# Side-chain changes in a nanobody designed against a Bacillaceae prohead protease

A phenylalanine on a β-strand marked the binding site on the target, a prohead protease from Bacillaceae. A glutamate, a tyrosine and an aspartate followed it along the strand, so that aromatic and acidic side chains alternated, and a nearby loop contributed a leucine.

Target sequence: MNINSLILSTLGDVGVPVSFLNYTGSDQTYITFFEYDQGALLEADDEEVSTVYYIQVDVYSPGNYLNLVNQVKQKMKQAGFKKNAETEMYENDTKLFHKVLRFYFISETEE

Starting nanobody sequence: QVQLQESGGGLVQAGGSLRLSCTTSGFISSIVVLSWFRQAPGEEREFVGAIVTRSGRTYYADSVKGRFTISRDNAKNTFYLQMNSLKTEDTAVYYCAAIAFEDGSGGIDLPKFYWGQGTQVTVSS

Structure prediction before any mutation:
Amino acid sequence: MNINSLILSTLGDVGVPVSFLNYTGSDQTYITFFEYDQGALLEADDEEVSTVYYIQVDVYSPGNYLNLVNQVKQKMKQAGFKKNAETEMYENDTKLFHKVLRFYFISETEE
Amino acid sequence: QVQLQESGGGLVQAGGSLRLSCTTSGFISSIVVLSWFRQAPGEEREFVGAIVTRSGRTYYADSVKGRFTISRDNAKNTFYLQMNSLKTEDTAVYYCAAIAFEDGSGGIDLPKFYWGQGTQVTVSS
């Protein structure tokens, strides 16, 4: 399972750039994401049976981004991600609103 | 709060190998992702590879997959980029980077991105 590819395809039509780890382009509204934790829910015969991915998605915008944030939440949910936390802040250095969304995704380990 | 220092860059012939090092210091327990980026002249900085510190899971750009490997020496607080089968298009300044969470917040930690100074890799034909 390539979780990064899943996230990129899940958010591919939200209308703003989506980048792994860091965004270096010129758009003022953009999304970044990364995996920040690990997990094996169940192992059998020294093999991992299920994997939990912990994903942070960060949405940045200089203006009102409520519709974009709701679209991100909806698309992640439709792809099987479960939201477990969110917060919001204003980045004084870049003058951007910053929505932090945390999800987890449970995947069966491939043989 | 996190400091990164690259080393190991230099001149190497195509087909050759080079290992870059990145030593981490400061609040290193807060680091959740360690990564390598590179920037060629006139280009945007691009992702090379990353390791999630707790899971050990690695990710690589398609252009380097199978040729580059990330590894760590936790006793030295150092992580490495082993670059094999080097090509002239691998010529760039290579940066190590870290994502760290705020320590001790009790709530959702915020990501802080830290960069090293960069080390030049030049691959000659």
């Amino acid at each position: 399972m390539n979780i990064n590819s899943l996230i990129l395809s899940t958010l591919g039509d939200v209308g703003v750039p989506v980048s792994f780890l860091n965004y270096t382009g010129s758009d003022q509204t953009y999304i970044t994401f990364f995996e920040y934790d690990q997990g094996a829910l169940l192992e059998a015969d020294d093999e991992e049976v299920s994997t939990v991915y912990y994903i942070q998605v960060d949405v940045y915008s200089p203006g009102n981004y409520l519709n974009l944030v709701n679209q991100v939440k909806q698309k992640m949910k439709q792809a099987g991600f479960k939201k477990n936390a969110e917060t919001e802040m204003y980045e004084n250095d870049t003058k951007l609103f910053h929505k932090v969304l945390r999800f987890y995704f449970i995947s069966e380990t491939e043989e | 709060q996190v400091q990164l220092q690259e080393s190991g860059g230099g001149l190497v012939q195509a087909g050759g190998s080079l290992r870059l090092s990145c030593t981490t210091s400061g609040f290193i327990s807060s680091i959740v992702v360690l990564s390598w980026f590179r920037q060629a002249p006139g280009e945007e900085r691009e992702f090379v590879g990353a390791i999630v510190t707790r899971s050990g899971r690695t990710y690589y750009a398609d252009s380097v997959k199978g040729r580059f490997t990330i590894s760590r020496d936790n006793a030295k607080n150092t992580f490495y980029l082993q670059m094999n089968s080097l090509k002239t298009e691998d010529t760039a300044v290579y940066y190590c980077a870290a994502i760290a969470f705020e320590d001790g917040s009790g709530g959702i930690d915020l990501p802080k991105f830290y960069w090293g100074q960069g080390t030049q890799v030049t691959v000659s034909s």

All structures and outcomes were computed, by predicting each complex and scoring its interface, and none was checked by experiment. Every mutation was in the binder, and each mutant was built from and compared with the working design, the best sequence up to that point.

## 1. Binder positions 33 and 111

The first mutant combined valine 33 to tyrosine in CDR1 with proline 111 to lysine in CDR3. The valine had rested on target Leu21, and the proline on target Phe34 and His98. Predicted affinity was far lower, and the starting sequence was kept. No reliable binding pose emerged. Crowding by the tyrosine or burial of the lysine's charge could have been responsible.

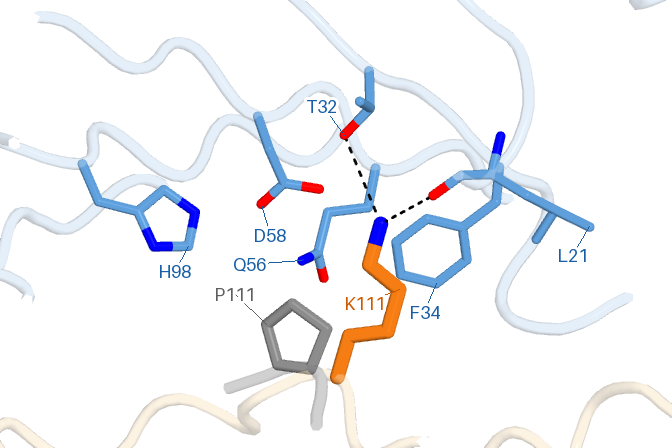
Proline 111 to lysine is shown near target Phe34, Asp58 and His98, with the old side chain gray, the new one orange and target residues blue. Only one of the repeated predictions is pictured each time, with dashes for its possible hydrogen bonds; the text goes by what most predictions agree on, which may be fewer bonds.

## 2. Binder positions 52 and 110

Valine 52 to threonine in CDR2 was paired with leucine 110 to phenylalanine in CDR3. The valine had contacted target Glu35 and Tyr36, and the leucine target Met89. This mutant came out behind in the prediction and was dropped. The phenylalanine reached target Thr87 and Val100 as well as Met89, but the threonine lost Tyr36. Exchanging a methyl for a hydroxyl may have cost more than the ring added.

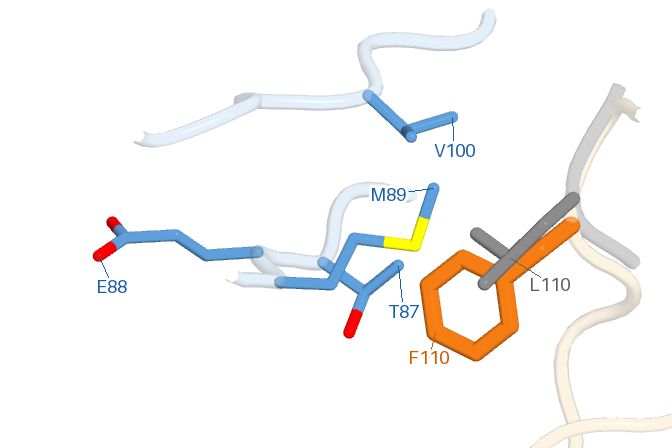
Leucine 110 to phenylalanine is shown with target Thr87, Met89 and Val100.

## 3. Binder position 54

Arginine 54 to threonine changed a CDR2 residue that had only grazed target Asp37. By the model, the mutant was far less likely to bind, and it could not be placed with confidence. So slight a contact did not explain the loss, although longer-range attraction between the arginine and the acidic strand might.

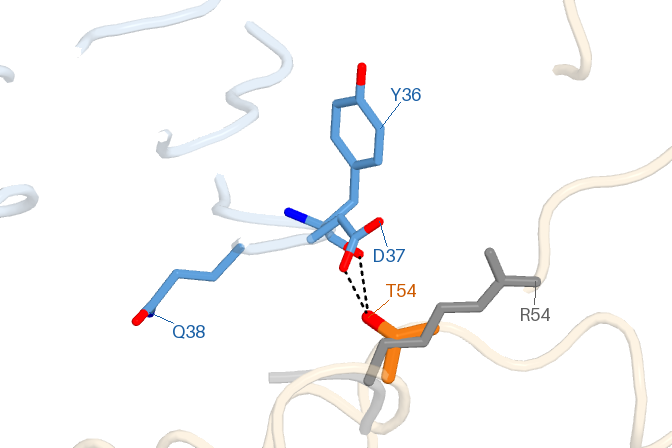
Arginine 54 to threonine is shown with target Tyr36, Asp37 and Gln38.

## 4. Binder position 54

Arginine 54 to serine put a smaller polar residue at the same marginal contact with target Asp37. The result was far inferior by the score. The serine still brushed Asp37, but neighbouring binder Ser55 lost its packing on target Gln38. Since serine is unbranched, the missing charge or reach of arginine fitted both results better than threonine's shape did.

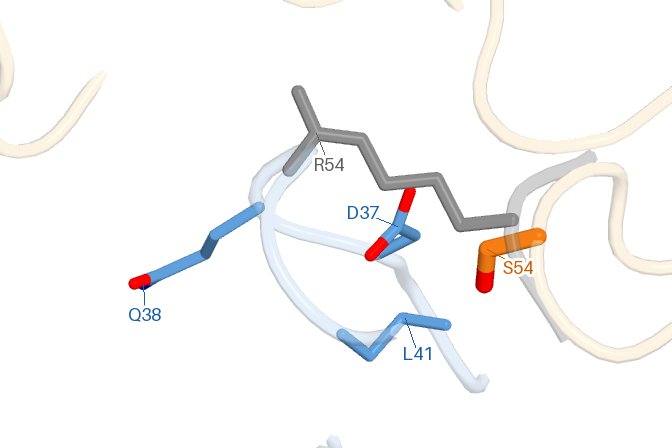
Arginine 54 to serine is shown with target Asp37, Gln38 and Leu41.

## 5. Binder position 33

Valine 33 to tyrosine was made alone, at the contact with target Leu21. It came out far behind in the prediction, with no dependable pose. This mutation was therefore sufficient for a loss like that of mutant 1, probably because the ring did not fit the valine's space. The lysine's effect remained unknown.

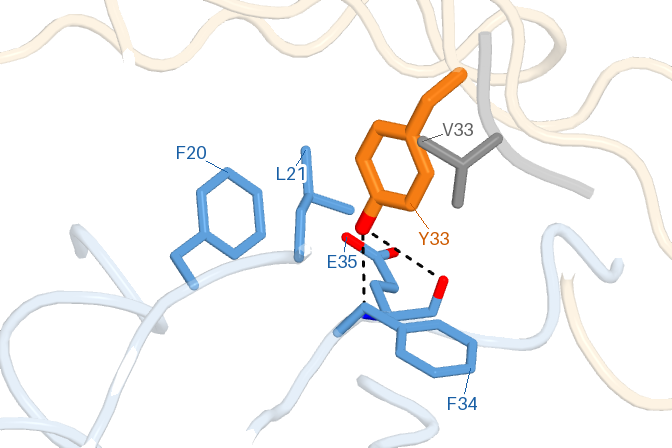
Valine 33 to tyrosine is shown with target Phe20, Leu21 and Phe34.

## 6. Binder positions 32 and 54

Valine 32 to phenylalanine enlarged a CDR1 residue lying against target Tyr36, while arginine 54 to asparagine removed the charge near target Asp37. Predicted affinity was much lower, and the binder's placement was uncertain. Losing the arginine could have sufficed, so the phenylalanine could not be judged.

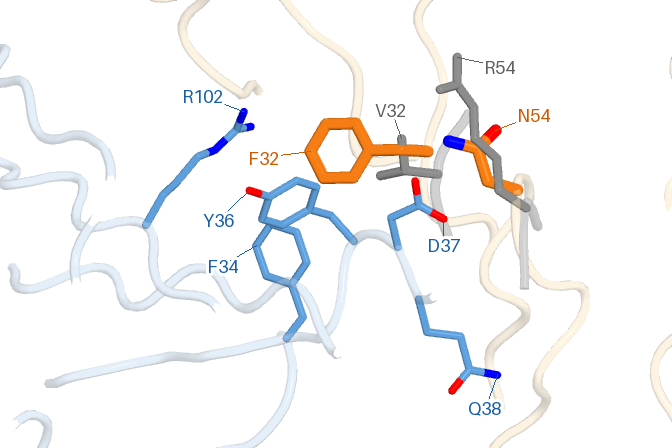
Valine 32 to phenylalanine and arginine 54 to asparagine are shown with target Phe34, Tyr36 and Asp37.

## 7. Binder positions 52 and 57

Valine 52 to lysine and arginine 57 to serine both altered CDR2. The valine had touched target Glu35 and Tyr36, while the arginine had formed a salt bridge with Glu35 and leaned on target Tyr53. The model rated this mutant far less likely to bind and found no convincing pose. The lysine apparently could not make up for the lost salt bridge, and may itself have disturbed nonpolar packing.

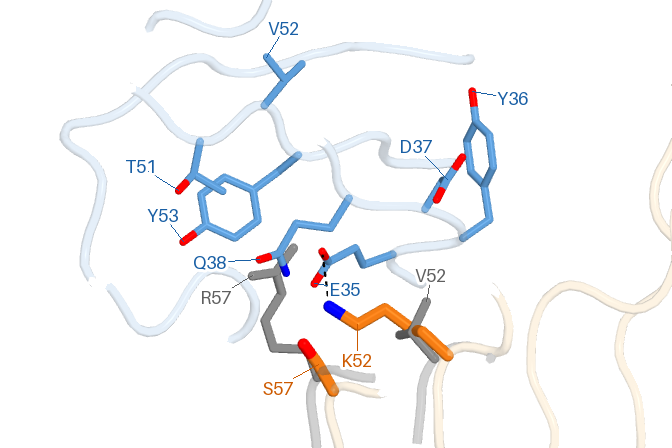
Valine 52 to lysine and arginine 57 to serine are shown with target Glu35, Tyr36 and Tyr53.

## 8. Binder positions 35 and 57

Serine 35 to leucine, at a faint CDR1 contact with target Leu21, accompanied arginine 57 to lysine, at the salt bridge to target Glu35. By the score, the pair was far inferior. No trustworthy complex resulted, despite the conserved charge. Lysine may have lacked the hydrogen-bonding geometry of arginine, or the leucine may have been too bulky.

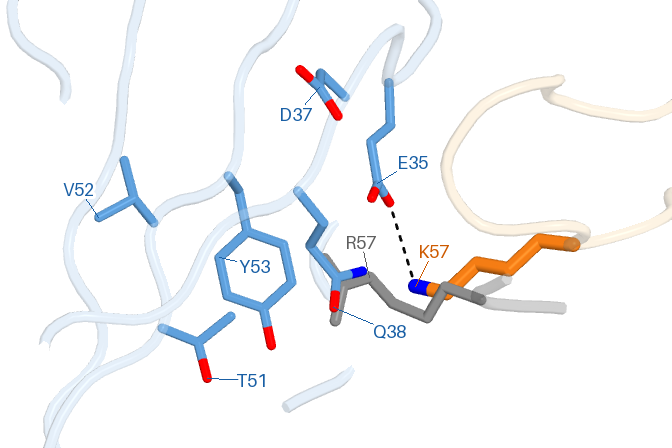
Arginine 57 to lysine is shown with target Glu35, Gln38 and Tyr53.

## 9. Binder position 52

Valine 52 to asparagine placed an amide where the valine had met target Glu35 and Tyr36. Predicted affinity was lower. The asparagine made a hydrogen bond to the Glu35 backbone but gave up both packing contacts. A polar group must shed water to enter an interface, and the new bond probably did not repay that cost.

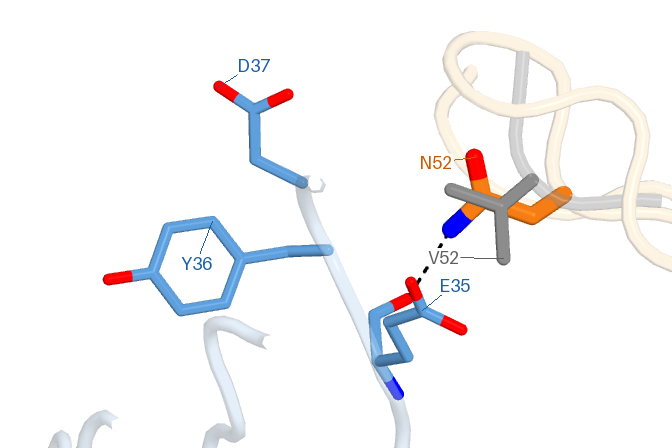
Valine 52 to asparagine is shown with target Glu35, Tyr36 and Asp37.

## 10. Binder position 52

Valine 52 to isoleucine added a carbon at the same contact with target Glu35 and Tyr36. The mutant came out about level in the prediction and was not adopted. Both contacts persisted, and binder Tyr59 gained one with target Asn2. Set beside the threonine, lysine and asparagine mutants, this suggested that nonpolar character mattered more here than exact size.

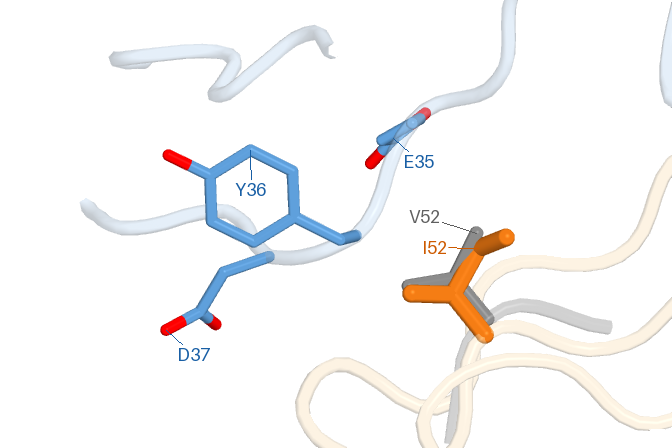
Valine 52 to isoleucine is shown with target Glu35, Tyr36 and Asp37.

## 11. Binder positions 35 and 54

Serine 35 to isoleucine and arginine 54 to glutamate replaced residues that had scarcely reached target Leu21 and Asp37, respectively. Binding was far less likely, by the model, and no pose was well defined. Repulsion between the glutamate and Asp37 was plausible, though even neutral replacements of the arginine had fared badly. The isoleucine's share was unresolved.

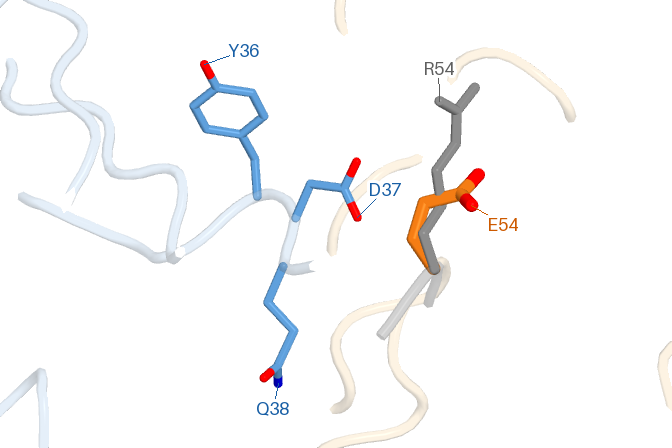
Arginine 54 to glutamate is shown with target Tyr36, Asp37 and Gln38.

## 12. Binder positions 99 and 108

In CDR3, isoleucine 99 to tryptophan was combined with isoleucine 108 to asparagine. The first isoleucine had sat against target Phe34, and the second against target Ala85, Thr87 and Arg102. The mutant fell far behind in the prediction and lacked a reliable pose. The indole may have crowded Phe34, or the asparagine may have removed useful nonpolar contact.

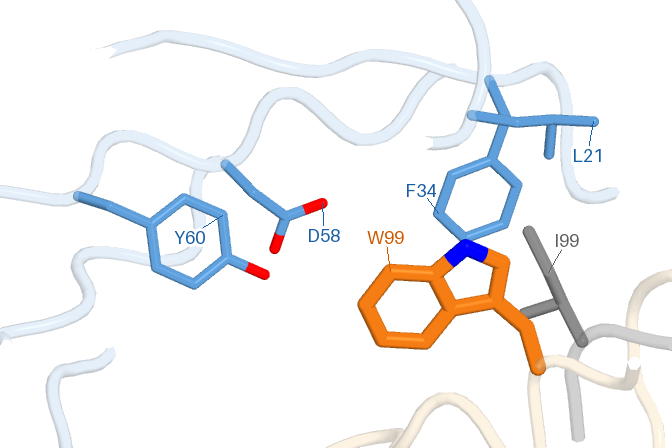
Isoleucine 99 to tryptophan is shown with target Leu21, Phe34 and Tyr60.

## 13. Binder positions 54 and 101

Arginine 54 to tyrosine, near target Asp37, came with phenylalanine 101 to valine, which shortened a CDR3 residue touching target Phe34, Tyr36 and Arg102. Predicted affinity was far lower, and the model could not settle on a placement. Removing the CDR3 ring may have hurt, but loss of the arginine again offered a sufficient explanation.

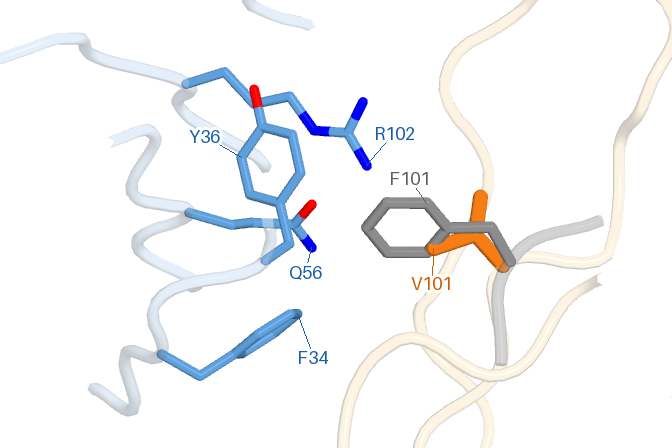
Phenylalanine 101 to valine is shown with target Phe34, Tyr36 and Arg102.

## 14. Binder position 113

Phenylalanine 113 to valine removed a CDR3 ring that had covered target Leu21 and Asn22. The mutant was inferior by the score, leaving the starting sequence as the working design. The valine made no consistent target contact, presumably being too short to reach the loop. A new hydrogen bond from binder Arg57 to target Gln38 did not compensate.

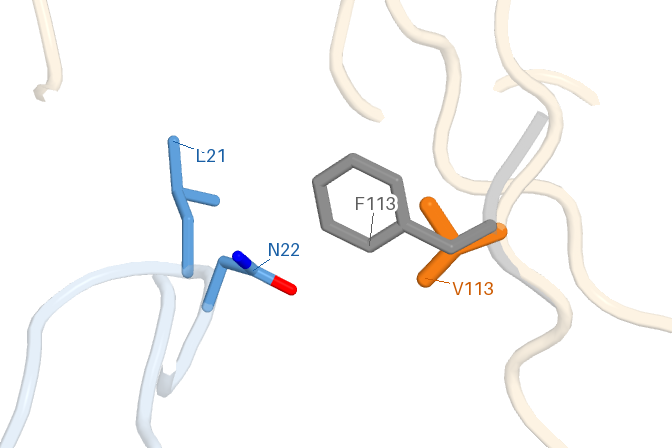
Phenylalanine 113 to valine is shown with target Leu21 and Asn22.

## 15. Binder position 55

Serine 55 to glycine removed a CDR2 side chain that had rested on target Gln38. This mutant came out ahead in the prediction and became the working design. The glycine hardly touched Gln38, but binder Arg57 now formed a hydrogen bond to it, and binder Trp115 met target Asn22. Glycine's small size and backbone freedom may have let the loop seat better.

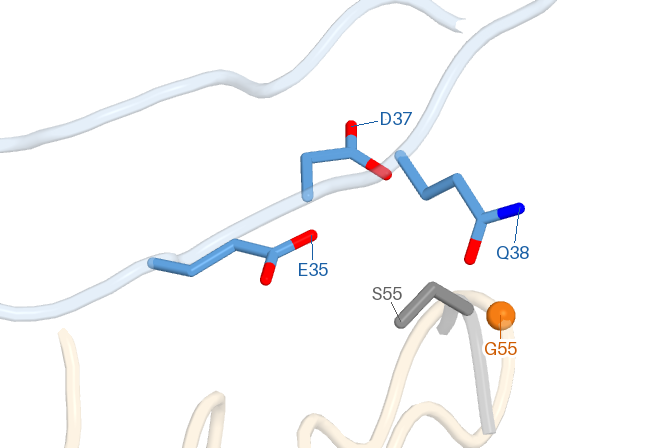
Serine 55 to glycine is shown with target Glu35, Asp37 and Gln38.

## 16. Binder position 57

Arginine 57 to asparagine was made with the glycine in place. The arginine had contacted target Glu35, Gln38 and Tyr53, with a salt bridge to the first and a hydrogen bond to the second. By the model, the mutant was less likely to bind, and it was set aside. The asparagine made only a hydrogen bond to Glu35, suggesting that a short, neutral amide could replace just part of the arginine's role.

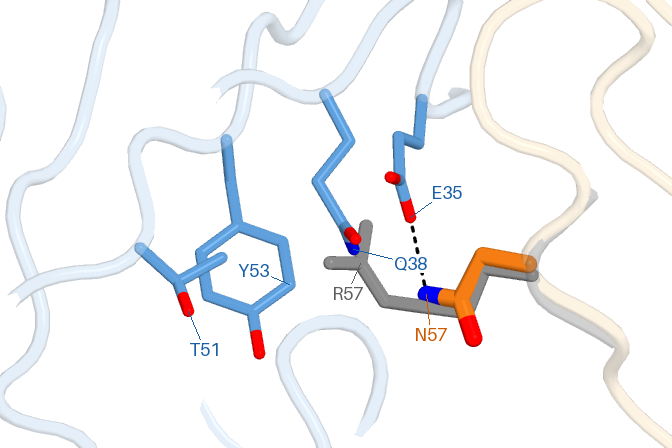
Arginine 57 to asparagine is shown with target Glu35, Gln38 and Tyr53.

## 17. Binder positions 101 and 109

Phenylalanine 101 to tryptophan was paired with aspartate 109 to glutamate in CDR3. In the working design, the phenylalanine had touched target Phe34, Tyr36, Gln56 and Arg102, and the aspartate had made a backbone hydrogen bond to Arg102. Predicted affinity was higher, and both mutations were carried forward.

The tryptophan kept all of those contacts except Arg102, and the glutamate's backbone hydrogen bond went to Gln56 instead. Binder Val32 gained target Phe34, and binder Tyr59 exchanged target Phe20 for Asn2. Binder Phe37 left target Asn22, and binder Arg57 lost its hydrogen bond to target Gln38. The larger ring may have covered the aromatic patch better, but neither mutation was tested alone.

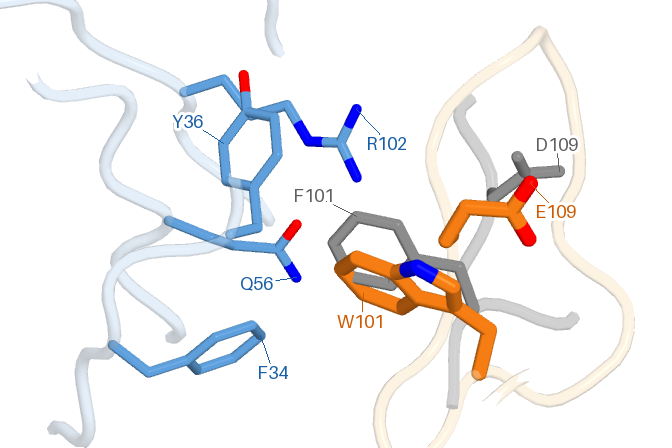
Phenylalanine 101 to tryptophan and aspartate 109 to glutamate are shown with target Phe34, Tyr36, Gln56 and Arg102.

## 18. Binder positions 55 and 59

Glycine 55 to valine, at the edge of target Gln38, was combined with tyrosine 59 to valine. The tyrosine had lain against target Asn2, Ile3, Asn4 and Glu35, with a hydrogen bond to the last. The mutant was far inferior by the score, and its pose was undetermined. A branched residue may have strained the loop at position 55, while valine at 59 offered neither ring nor hydroxyl.

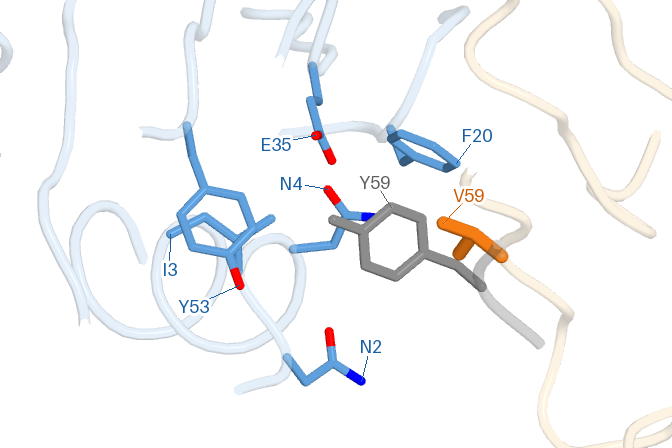
Tyrosine 59 to valine is shown with target Asn2, Ile3, Asn4 and Glu35.

## 19. Binder position 108

Isoleucine 108 to valine trimmed a residue that by then only skimmed target Arg102. Predicted affinity was essentially unchanged, and the working design kept its isoleucine. The valine contacted target Met89, and binder Glu109 gained packing against Arg102. This part of the interface appeared to tolerate a small aliphatic change.

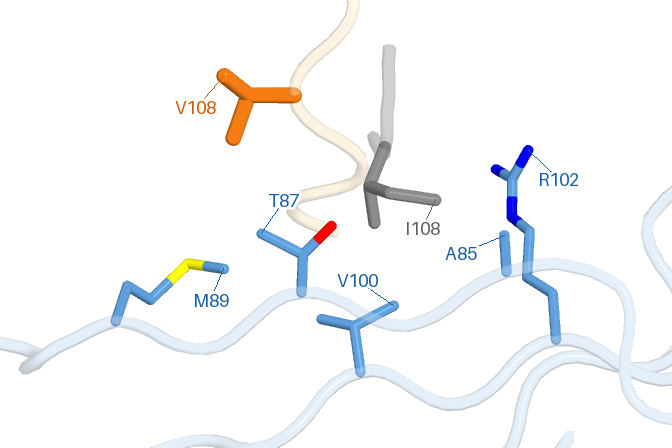
Isoleucine 108 to valine is shown with target Thr87, Met89 and Arg102.

## The final design and the target's preferences

The best design was mutant 17, which carried serine 55 to glycine, phenylalanine 101 to tryptophan and aspartate 109 to glutamate. It came out far ahead of the starting nanobody in the prediction, with a confidently modelled interface.

Final nanobody sequence: QVQLQESGGGLVQAGGSLRLSCTTSGFISSIVVLSWFRQAPGEEREFVGAIVTRGGRTYYADSVKGRFTISRDNAKNTFYLQMNSLKTEDTAVYYCAAIAWEDGSGGIELPKFYWGQGTQVTVSS

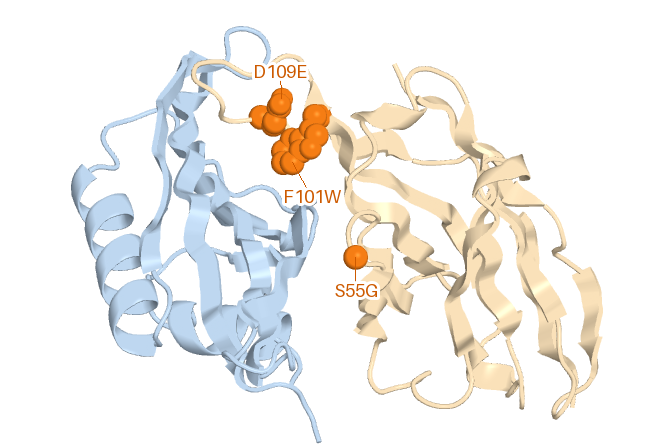
The final complex is shown with the target pale blue, the binder pale orange and the side chains that differ from the start as orange spheres.

The predictions favored a closely fitted nonpolar surface over target Leu21, Phe34 and Tyr36. In the binder, this meant compact side chains at Val32, Val33, Ile99 and Pro111, valine or isoleucine at position 52, and aromatic rings at 101 and 113. Binder Phe37, Phe47 and Ala50 extended this surface over target Phe20 and Leu21 but were never varied, and binder Leu110 covered target Met89.

Along the acidic strand, the predictions favored two binder arginines with glycine at position 55. In the final model, Arg54 formed a salt bridge with target Asp37 and Arg57 with target Glu35, which also accepted a hydrogen bond from binder Tyr59. Every mutant lacking either arginine fell behind, even though Arg54 had first looked marginal. The predictions thus argued against replacing those arginines, and against a bulky ring at binder position 33, a polar side chain at 52 or a short one at 113.